The target is a YbaK/aminoacyl-tRNA synthetase-associated domain-containing protein from Bacillota. The site approached by the binder, a nanobody, spans a short strand, several helical residues and the surrounding loops.

Target sequence: MYIDPVCHTGRPSDQRIPQEEAVYDKLEELGIEFARVDHDHADTMEDCLKIESILGAKICKNLFLCNRQQTEFYLLMMPGDKPFKTKFLSAQLGCSRLSFADENHMRDYLSTIPGSVSALELLFDKENKVRLVIDRDLMNDEYISGHPGISTSTIRLKKEDLLKYVQAVGHEPTYIDLPDPRTMEE

Starting nanobody: QVQLVESGGGLVQAGASLRLSCAASGSITFDDEFIMGWYRQAPGKQRELVAAIDSEDDSTNYADSVKGRFTISRDRAKNMVYLQMNSLKPEDTAVYYCNFQRLFFYSMKDSWGQGTQVTVSS

Backbone model:
């Protein structure tokens, strides 16, 4: 797997796919500064740790979920190193057990595919079909990472700028406090 | 990377049974919940979910068209997932794909098998 060893400032000079260009257009419109690493699709934890090292930020989990009737959809952002269990999320949201949403809804609502999802793709959710949910522990970091419409680039931006971005594209986050199973010894 | 190998497909008469098997191998160490399942694709149609099983409690999800006829199960020790297909109908004819959905560090990641053909003649 190839990873560009250079962490770039801002959007690339070469032309990218329409989804990637749209994210960069929105970031520039909002005056949001970001750093960027280009890479092949990451397939291992070692790959992700290398990207984090070059980028200077931790990569968070971005999970696309729905209820069993497939009528309510959620994008969860949480710390990358915290184990995820659907029961904890369902309990915090006060709803029945959630499951991972399918690839068709991901394409329909977020214009993306598995492995490319982040809060930045909420730009494409024009009908507000997807509810943004943030684990508060993620807000302890100064920087948050995301994919700019494609899995082969990762960007880093300040947490306040991510909140500015998602609000500007019509999504108010719901904050939750997911328990960390590794610390639930009692 | 997880590798998936399907087996058990074939040509059968309507009303017959088949059992599909999927062997998962590779780096399979997970702190996170994962889902294994079967999808199918008939010629000219989109790939559709057939059955899925959740790693946390073995809870299952079935397409309406197969409920009561198909059963998904797994063998945790051998990293195998099975699809028992009873009362097969011609409309069940498709390529059946094993699927493994896991959280990969920061996002969900799918792994797919090469598929196994199931043909049900009337």
């Amino acid at each position: 797997m190839y990873i560009d060893p250079v962490c770039h400032t801002g959007r690339p000079s070469d032309q990218r796919i329409p989804q990637e260009e749209a994210v960069y257009d929105k970031l520039e419109e909002l005056g949001i500064e970001f750093a960027r690493v280009d890479h092949d699709h990451a397939d291992t934890m070692e790959d992700c740790l290398k990207i984090e090292s070059i980028l200077g930020a931790k990569i968070c989990k971005n999970l696309f979920l729905c209820n069993r009737q497939q009528t309510e959809f959620y994008l969860l952002m949480m710390p990358g190193d915290k184990p995820f269990k659907t029961k904890f999320l369902s309990a915090q949201l006060g709803c029945s057990r959630l499951s991972f949403a399918d690839e068709n809804h991901m394409r329909d609502y977020l214009s993306t595919i598995p492995g490319s999802v982040s809060a930045l793709e909420l730009l494409f959710d024009k009908e507000n079909k997807v509810r943004l949910v943030i684990d508060r522990d993620l807000m302890n970091d100064e920087y948050i990472s995301g994919h700019p419409g494609i899995s082969t680039s990762t960007i880093r931006l300040k947490k306040e700028d991510l909140l500015k971005y998602v609000q500007a594209v019509g999504h108010e986050p719901t904050y939750i406090d997911l328990p960390d199973p590794r610390t639930m010894e009692e | 990377q997880v590798q998936l190998v399907e087996s058990g497909g074939g040509l059968v008469q309507a009303g017959a049974s088949l059992r599909l098997s999927c062997a998962a191998s590779g780096s399979i160490t997970f702190d996170d919940e994962f889902i294994m399942g079967w999808y199918r694709q008939a010629p000219g149609k989109q790939r559709e979910l057939v059955a899925a099983i959740d790693s946390e409690d073995d809870s299952t999800n079935y397409a309406d068209s197969v409920k009561g006829r198909f059963t998904i199960s797994r063998d945790r020790a051998k990293n195998m997932v099975y699809l028992q297909m009873n009362s097969l109908k011609p409309e069940d004819t498709a390529v059946y794909y094993c699927n493994f959905q896991r959280l990969f560090f920061y996002s969900m990641k799918d792994s797919w098998g090469q598929g196994t053909q199931v043909t049900v003649s009337s």

Residues are numbered sequentially along each chain, not by an antibody scheme. All structures and binding changes described here come from computer predictions, and none is measured. Each round makes substitutions in the parent, the best design so far.

Round 1 tries D57S+F105K, and predicted binding hardly moves. In CDR2, Ser57 gives up the aspartate's salt bridge to target Arg97. In CDR3, Phe105 lies against target Met45, Cys48, Glu52 and Ile59, of which lysine keeps only Cys48. The contacts do not explain why these losses cost so little. The starting design remains the parent.

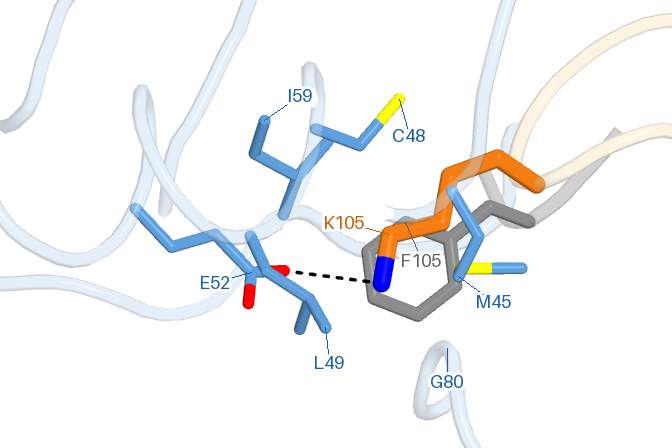
F105K near target Met45, Cys48, Glu52 and Ile59, with the old side chain gray, the new one orange and target residues blue. Throughout, dashed lines are the polar contacts of just the one model drawn; the text follows the consensus of the predictions, so the two can differ.

In round 2, D31A+D54K comes out behind in the prediction and is dropped. The parent's Asp31 rests on target Pro83 and makes a backbone hydrogen bond to Lys85, while its Asp54 grazes target Arg97. The variant cannot be placed reliably. Repulsion between the new lysine and Arg97 is plausible, but either substitution could be responsible.

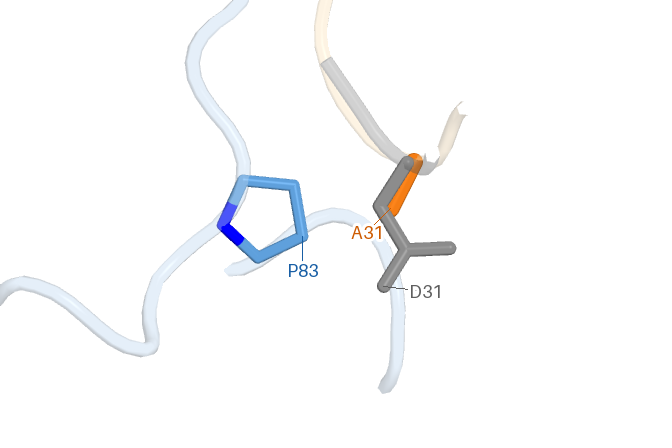
D31A beside target Pro83.

With E33T in round 3, predicted affinity rises sharply. Glu33 in CDR1 hydrogen-bonds to target Thr86 and forms a salt bridge with Arg97. Threonine loses that bridge but stays against Thr86 and pairs its backbone with that of target Phe84. The nanobody shifts, bringing its Asp32 against Phe84, its Ile35 against Ser99 and its Asp54 into a hydrogen bond with Thr86. A short, beta-branched residue may favor the extended backbone that such pairing needs. This variant becomes the parent.

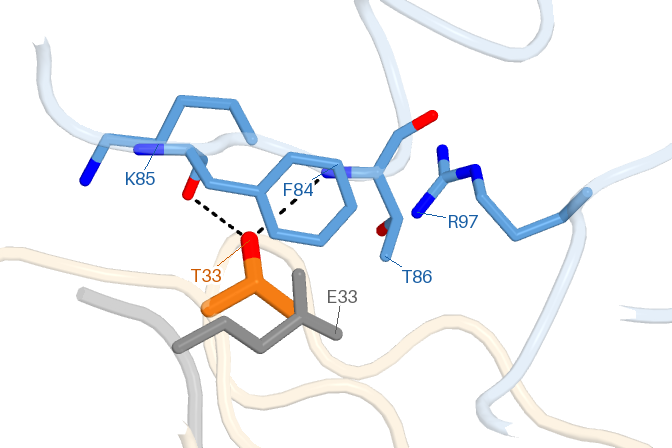
E33T among target Phe84, Lys85, Thr86 and Arg97.

Round 4, D32E+S59A, leaves computed binding level and is not kept. Like aspartate, Glu32 pairs with target Lys61 and hydrogen-bonds to the Phe84 backbone, suggesting that either acid serves. Binder position 59 only brushes target Arg97, as serine or alanine.

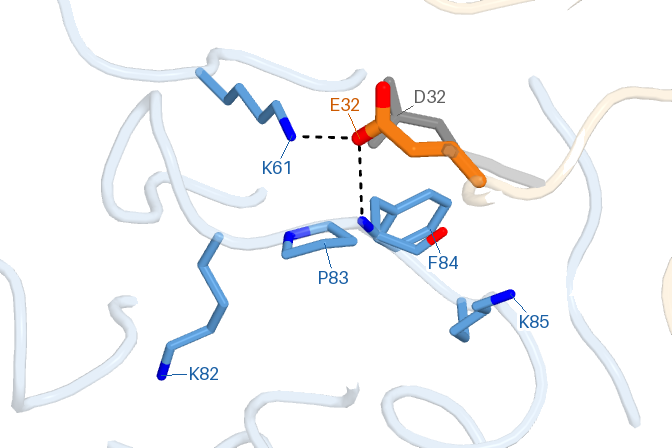
D32E with target Lys61, Pro83 and Phe84.

Round 5 introduces D32V+T33R, which is predicted to bind far more weakly. No dependable model of this complex emerges. Valine cannot retain the salt bridge to target Lys61, and arginine may crowd the backbone pairing at target Phe84, but their effects cannot be separated. The parent stands.

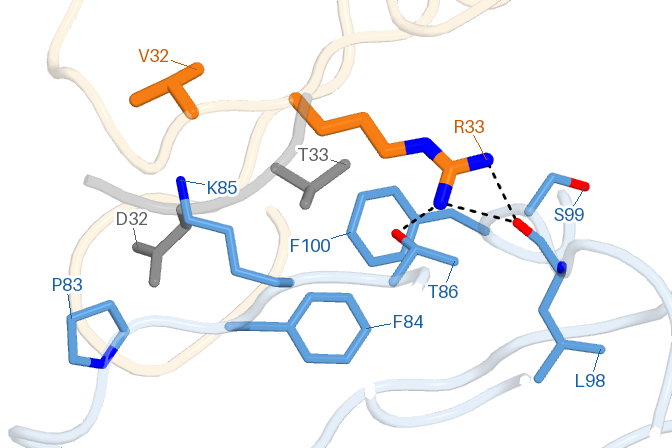
D32V+T33R near target Pro83, Phe84, Lys85 and Thr86.

In round 6, Y106G+M108Q makes computed binding go up. Glycine sheds the tyrosine's packing against target Cys48, Ile59, Cys60, Lys61 and Gly80, yet preserves the backbone pairing with Asn62. Gln108 keeps methionine's contact with target Phe100, reaches Met106 and adds hydrogen bonds to the Ala101 and Gly115 backbones. Removing the ring may let CDR3 settle differently while the amide finds polar partners. Both substitutions are carried forward.

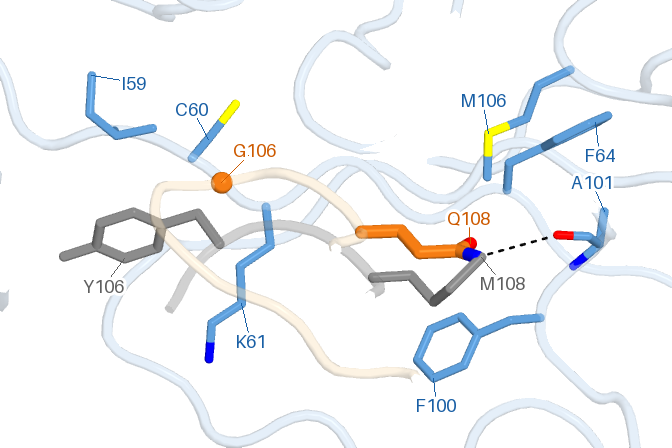
Y106G+M108Q with target Ile59, Lys61, Phe100, Ala101 and Met106.

Round 7 tests D54Q, with no clear change in predicted affinity. The salt bridge to target Arg97 gives way to hydrogen bonds with target Thr86 and the Leu98 backbone. This looks like an even trade, and the parent keeps Asp54.

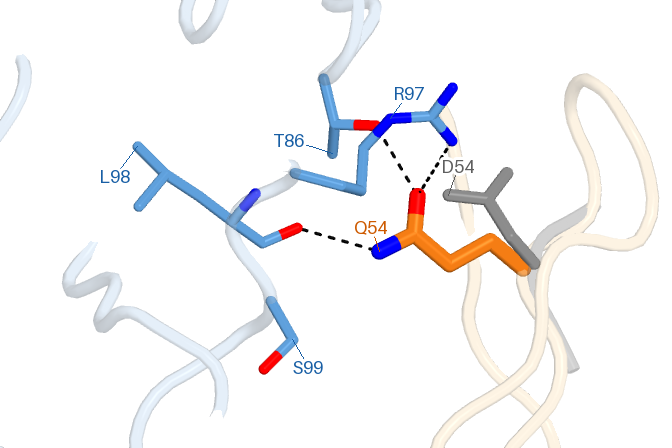
D54Q beside target Thr86, Arg97 and Leu98.

F104Y+D110I, in round 8, ties with the parent in the prediction and is set aside. Tyr104 hydrogen-bonds to the backbone of target Ala42, Asp43 and Thr44, where phenylalanine only packs. Ile110 keeps contact with target Pro114 and adds Glu103. Losing the salt bridge between binder Lys109 and target Asp43 may offset these gains.

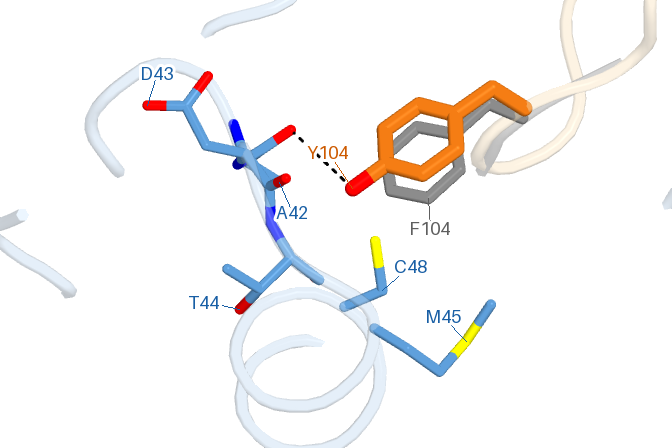
F104Y against target Ala42, Asp43, Thr44 and Cys48.

Round 9 brings L103V+S107Q, which is expected to enhance affinity. Val103 stays on target Lys61 and Leu63, exchanging Phe84 for Phe100. Where Ser107 hydrogen-bonds to the backbone of target Val117, glutamine also engages those of Gly115 and Ser116. Its longer reach and its ability to donate and accept hydrogen bonds probably suit this loop, though valine may contribute too. The pair joins the parent.

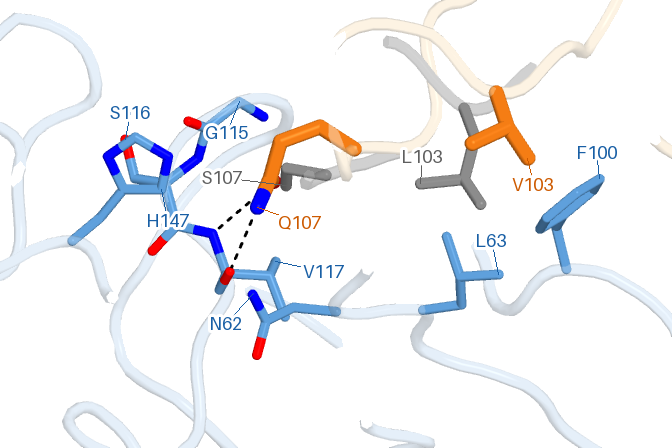
L103V+S107Q with target Leu63, Phe100, Gly115, Ser116 and Val117.

In round 10, F105V leaves predicted binding about where it was and is not adopted. The parent's ring touches target Ala42, Cys48, Ile51 and Ile59, whereas valine reaches only Cys48. That broader packing apparently adds little.

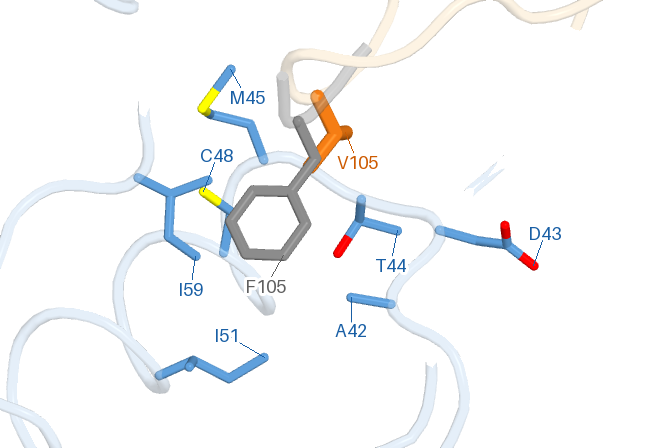
F105V near target Ala42, Cys48, Ile51 and Ile59.

Round 11 combines D32E+F105Y, and computed affinity holds steady. Glu32 again preserves the bridge to target Lys61. Tyr105 lies along target Met45, Cys48, Leu49 and Ile59 and hydrogen-bonds to Glu52, while binder Thr33 loses a hydrogen bond to target Phe84. Gains and losses may cancel, and the parent is unchanged.

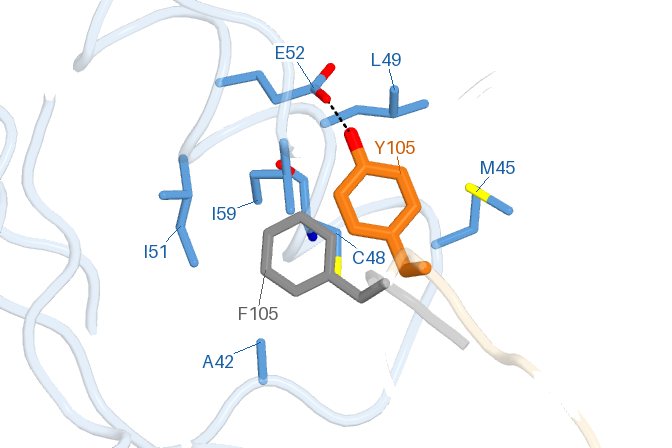
F105Y alongside target Met45, Cys48, Leu49, Glu52 and Ile59.

F105I, in round 12, is also neutral in the prediction and is left behind. Isoleucine retains target Ala42 and Cys48 but trades Ile51 and Ile59 for Asp43 and Thr44. This surface seems to accept several shapes without preferring one.

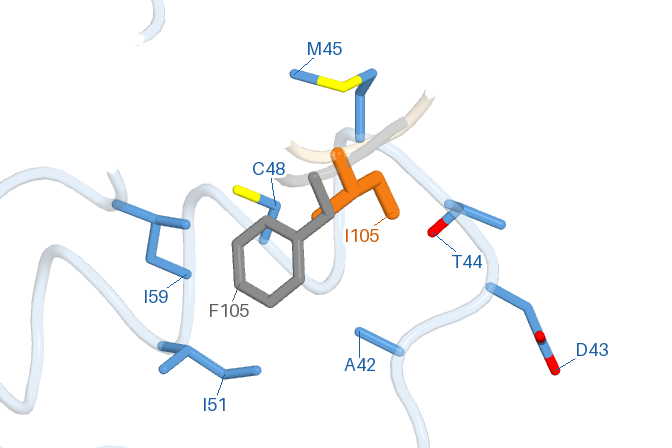
F105I by target Ala42, Asp43, Thr44 and Cys48.

Round 13 makes D31E+F104Y+F105L, with essentially the same modelled binding. Glu31 adds packing on target Pro83, Tyr104 narrows its contacts to target Asp43, and Leu105 moves toward Asp43, Thr44 and Met45 while keeping Cys48. Contacts are redistributed without evident benefit, so the parent stays.

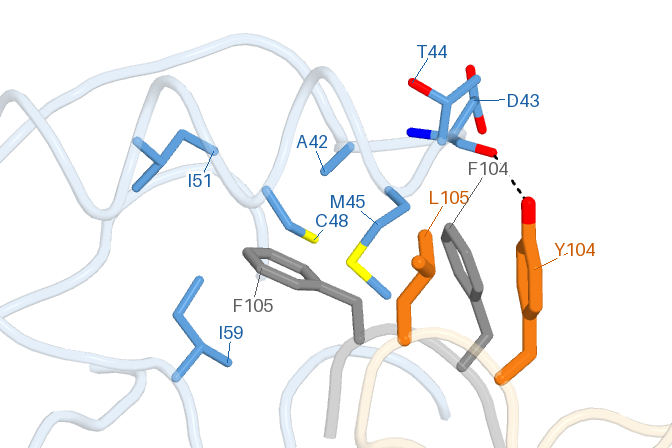
F104Y+F105L with target Asp43, Thr44, Met45 and Cys48.

In round 14, D31E+D54Q+K109Y is predicted to bind more tightly. Glu31 picks up target Pro83. Gln54 replaces its predecessor's salt bridge to target Arg97 with a hydrogen bond and reaches the Leu98 backbone, while binder Glu56 gains hydrogen bonds to target Thr86 and Lys87. Tyr109 exchanges lysine's bridge to target Asp43 for packing on His41, Pro114 and Gly115, a surface that could suit a flat ring. D31E and D54Q appeared in neutral rounds, which points toward tyrosine, but those parents differed and nothing isolates its effect. All three are retained.

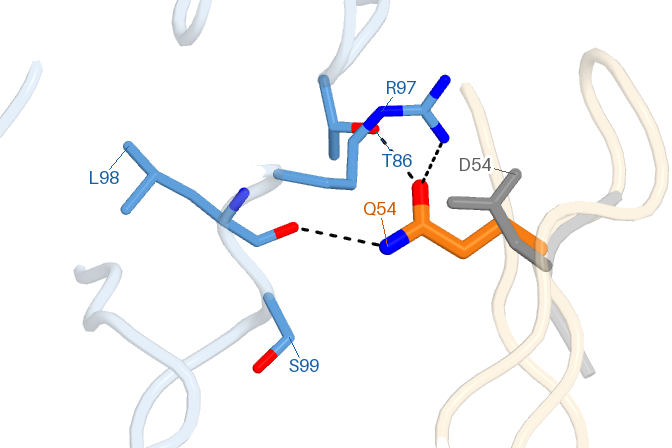
D54Q among target Thr86, Arg97, Leu98 and Ser99.

With I35E+M36G in round 15, predicted affinity falls steeply, and the pair is discarded. Ile35 sits against target Ser99 and Phe100, whereas glutamate scarcely reaches Ser99. Binder Glu31 and Asp32 also lose hydrogen bonds to the target. Position 36 has no stable target contact in either form. A charge beside Phe100 may be unfavorable, and glycine may loosen the nanobody's own fold.

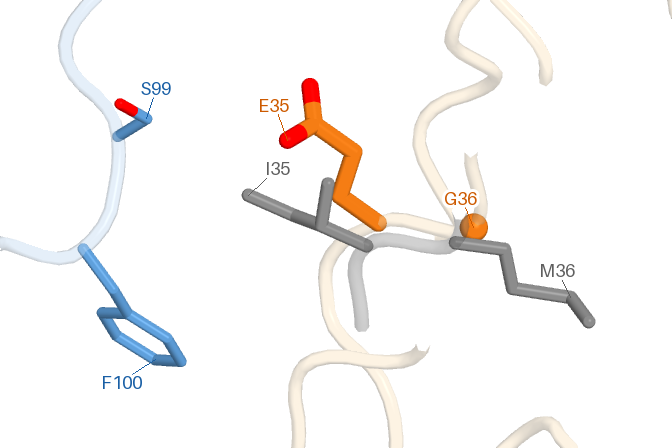
I35E+M36G near target Ser99 and Phe100.

Round 16 tries T33D+F105A, and computed binding goes down. Asp33 keeps the backbone pairing with target Phe84 and adds a salt bridge to Lys85 and hydrogen bonds to Thr86, but binder Gln54 loses its hold on Thr86. Ala105 only skims the target surface around Cys48 and Ile59 that phenylalanine covers. Competition for Thr86, lost packing or both could explain the decline. Neither substitution is kept.

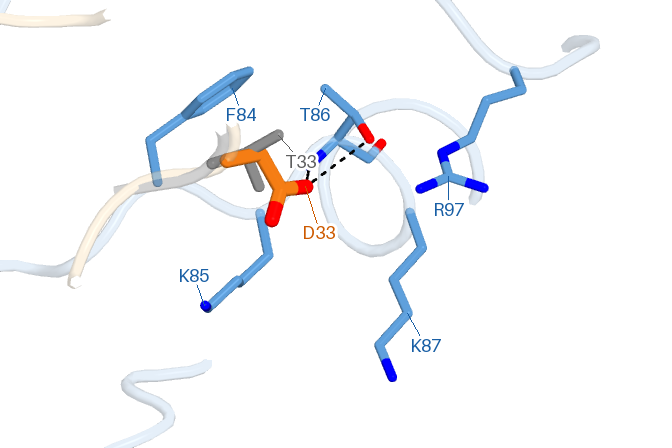
T33D with target Phe84, Lys85 and Thr86.

The best design overall comes from round 14 and carries D31E+E33T+D54Q+L103V+Y106G+S107Q+M108Q+K109Y. It is predicted to bind far more tightly than the starting nanobody, with a confidently modelled interface.

Final sequence: QVQLVESGGGLVQAGASLRLSCAASGSITFEDTFIMGWYRQAPGKQRELVAAIQSEDDSTNYADSVKGRFTISRDRAKNMVYLQMNSLKPEDTAVYYCNFQRVFFGQQYDSWGQGTQVTVSS

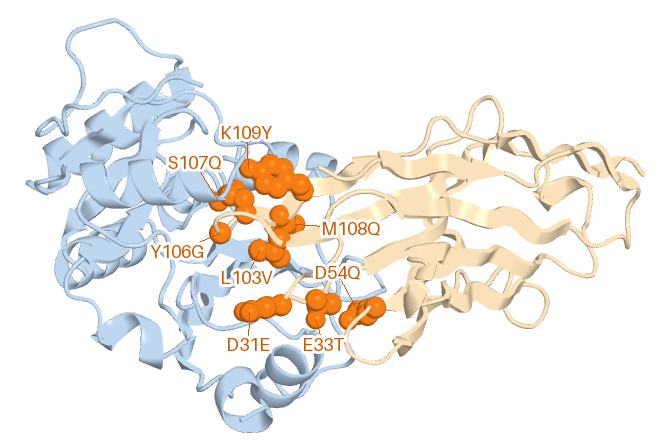
The final complex, with the target pale blue, the binder pale orange and side chains that differ from the start as orange spheres.

Against this target, the predictions favor a binder that hydrogen-bonds to exposed backbone. In CDR1, that means threonine at 33 pairing with target Phe84, the clearest single gain, along with an acid at 32 for target Lys61 and a hydrophobic residue at 35 for target Phe100. In CDR2, polar side chains at 54 and 56 engage the region around target Thr86 and Arg97.

In CDR3, the favored combination has a compact hydrophobic residue at 103, glycine at 106 against target Asn62, glutamines at 107 and 108 reaching target backbone, and tyrosine at 109 on target His41 and Pro114, although these gains all come in groups. Binder position 104 accepts phenylalanine or tyrosine, and 105 tolerates varied side chains without predicted gain.

The changes to avoid, each seen only in a paired substitution, are removing the acid at binder position 31 or 32, placing a charge at 33 or 35, and introducing lysine at 54, glycine at 36 or alanine at 105.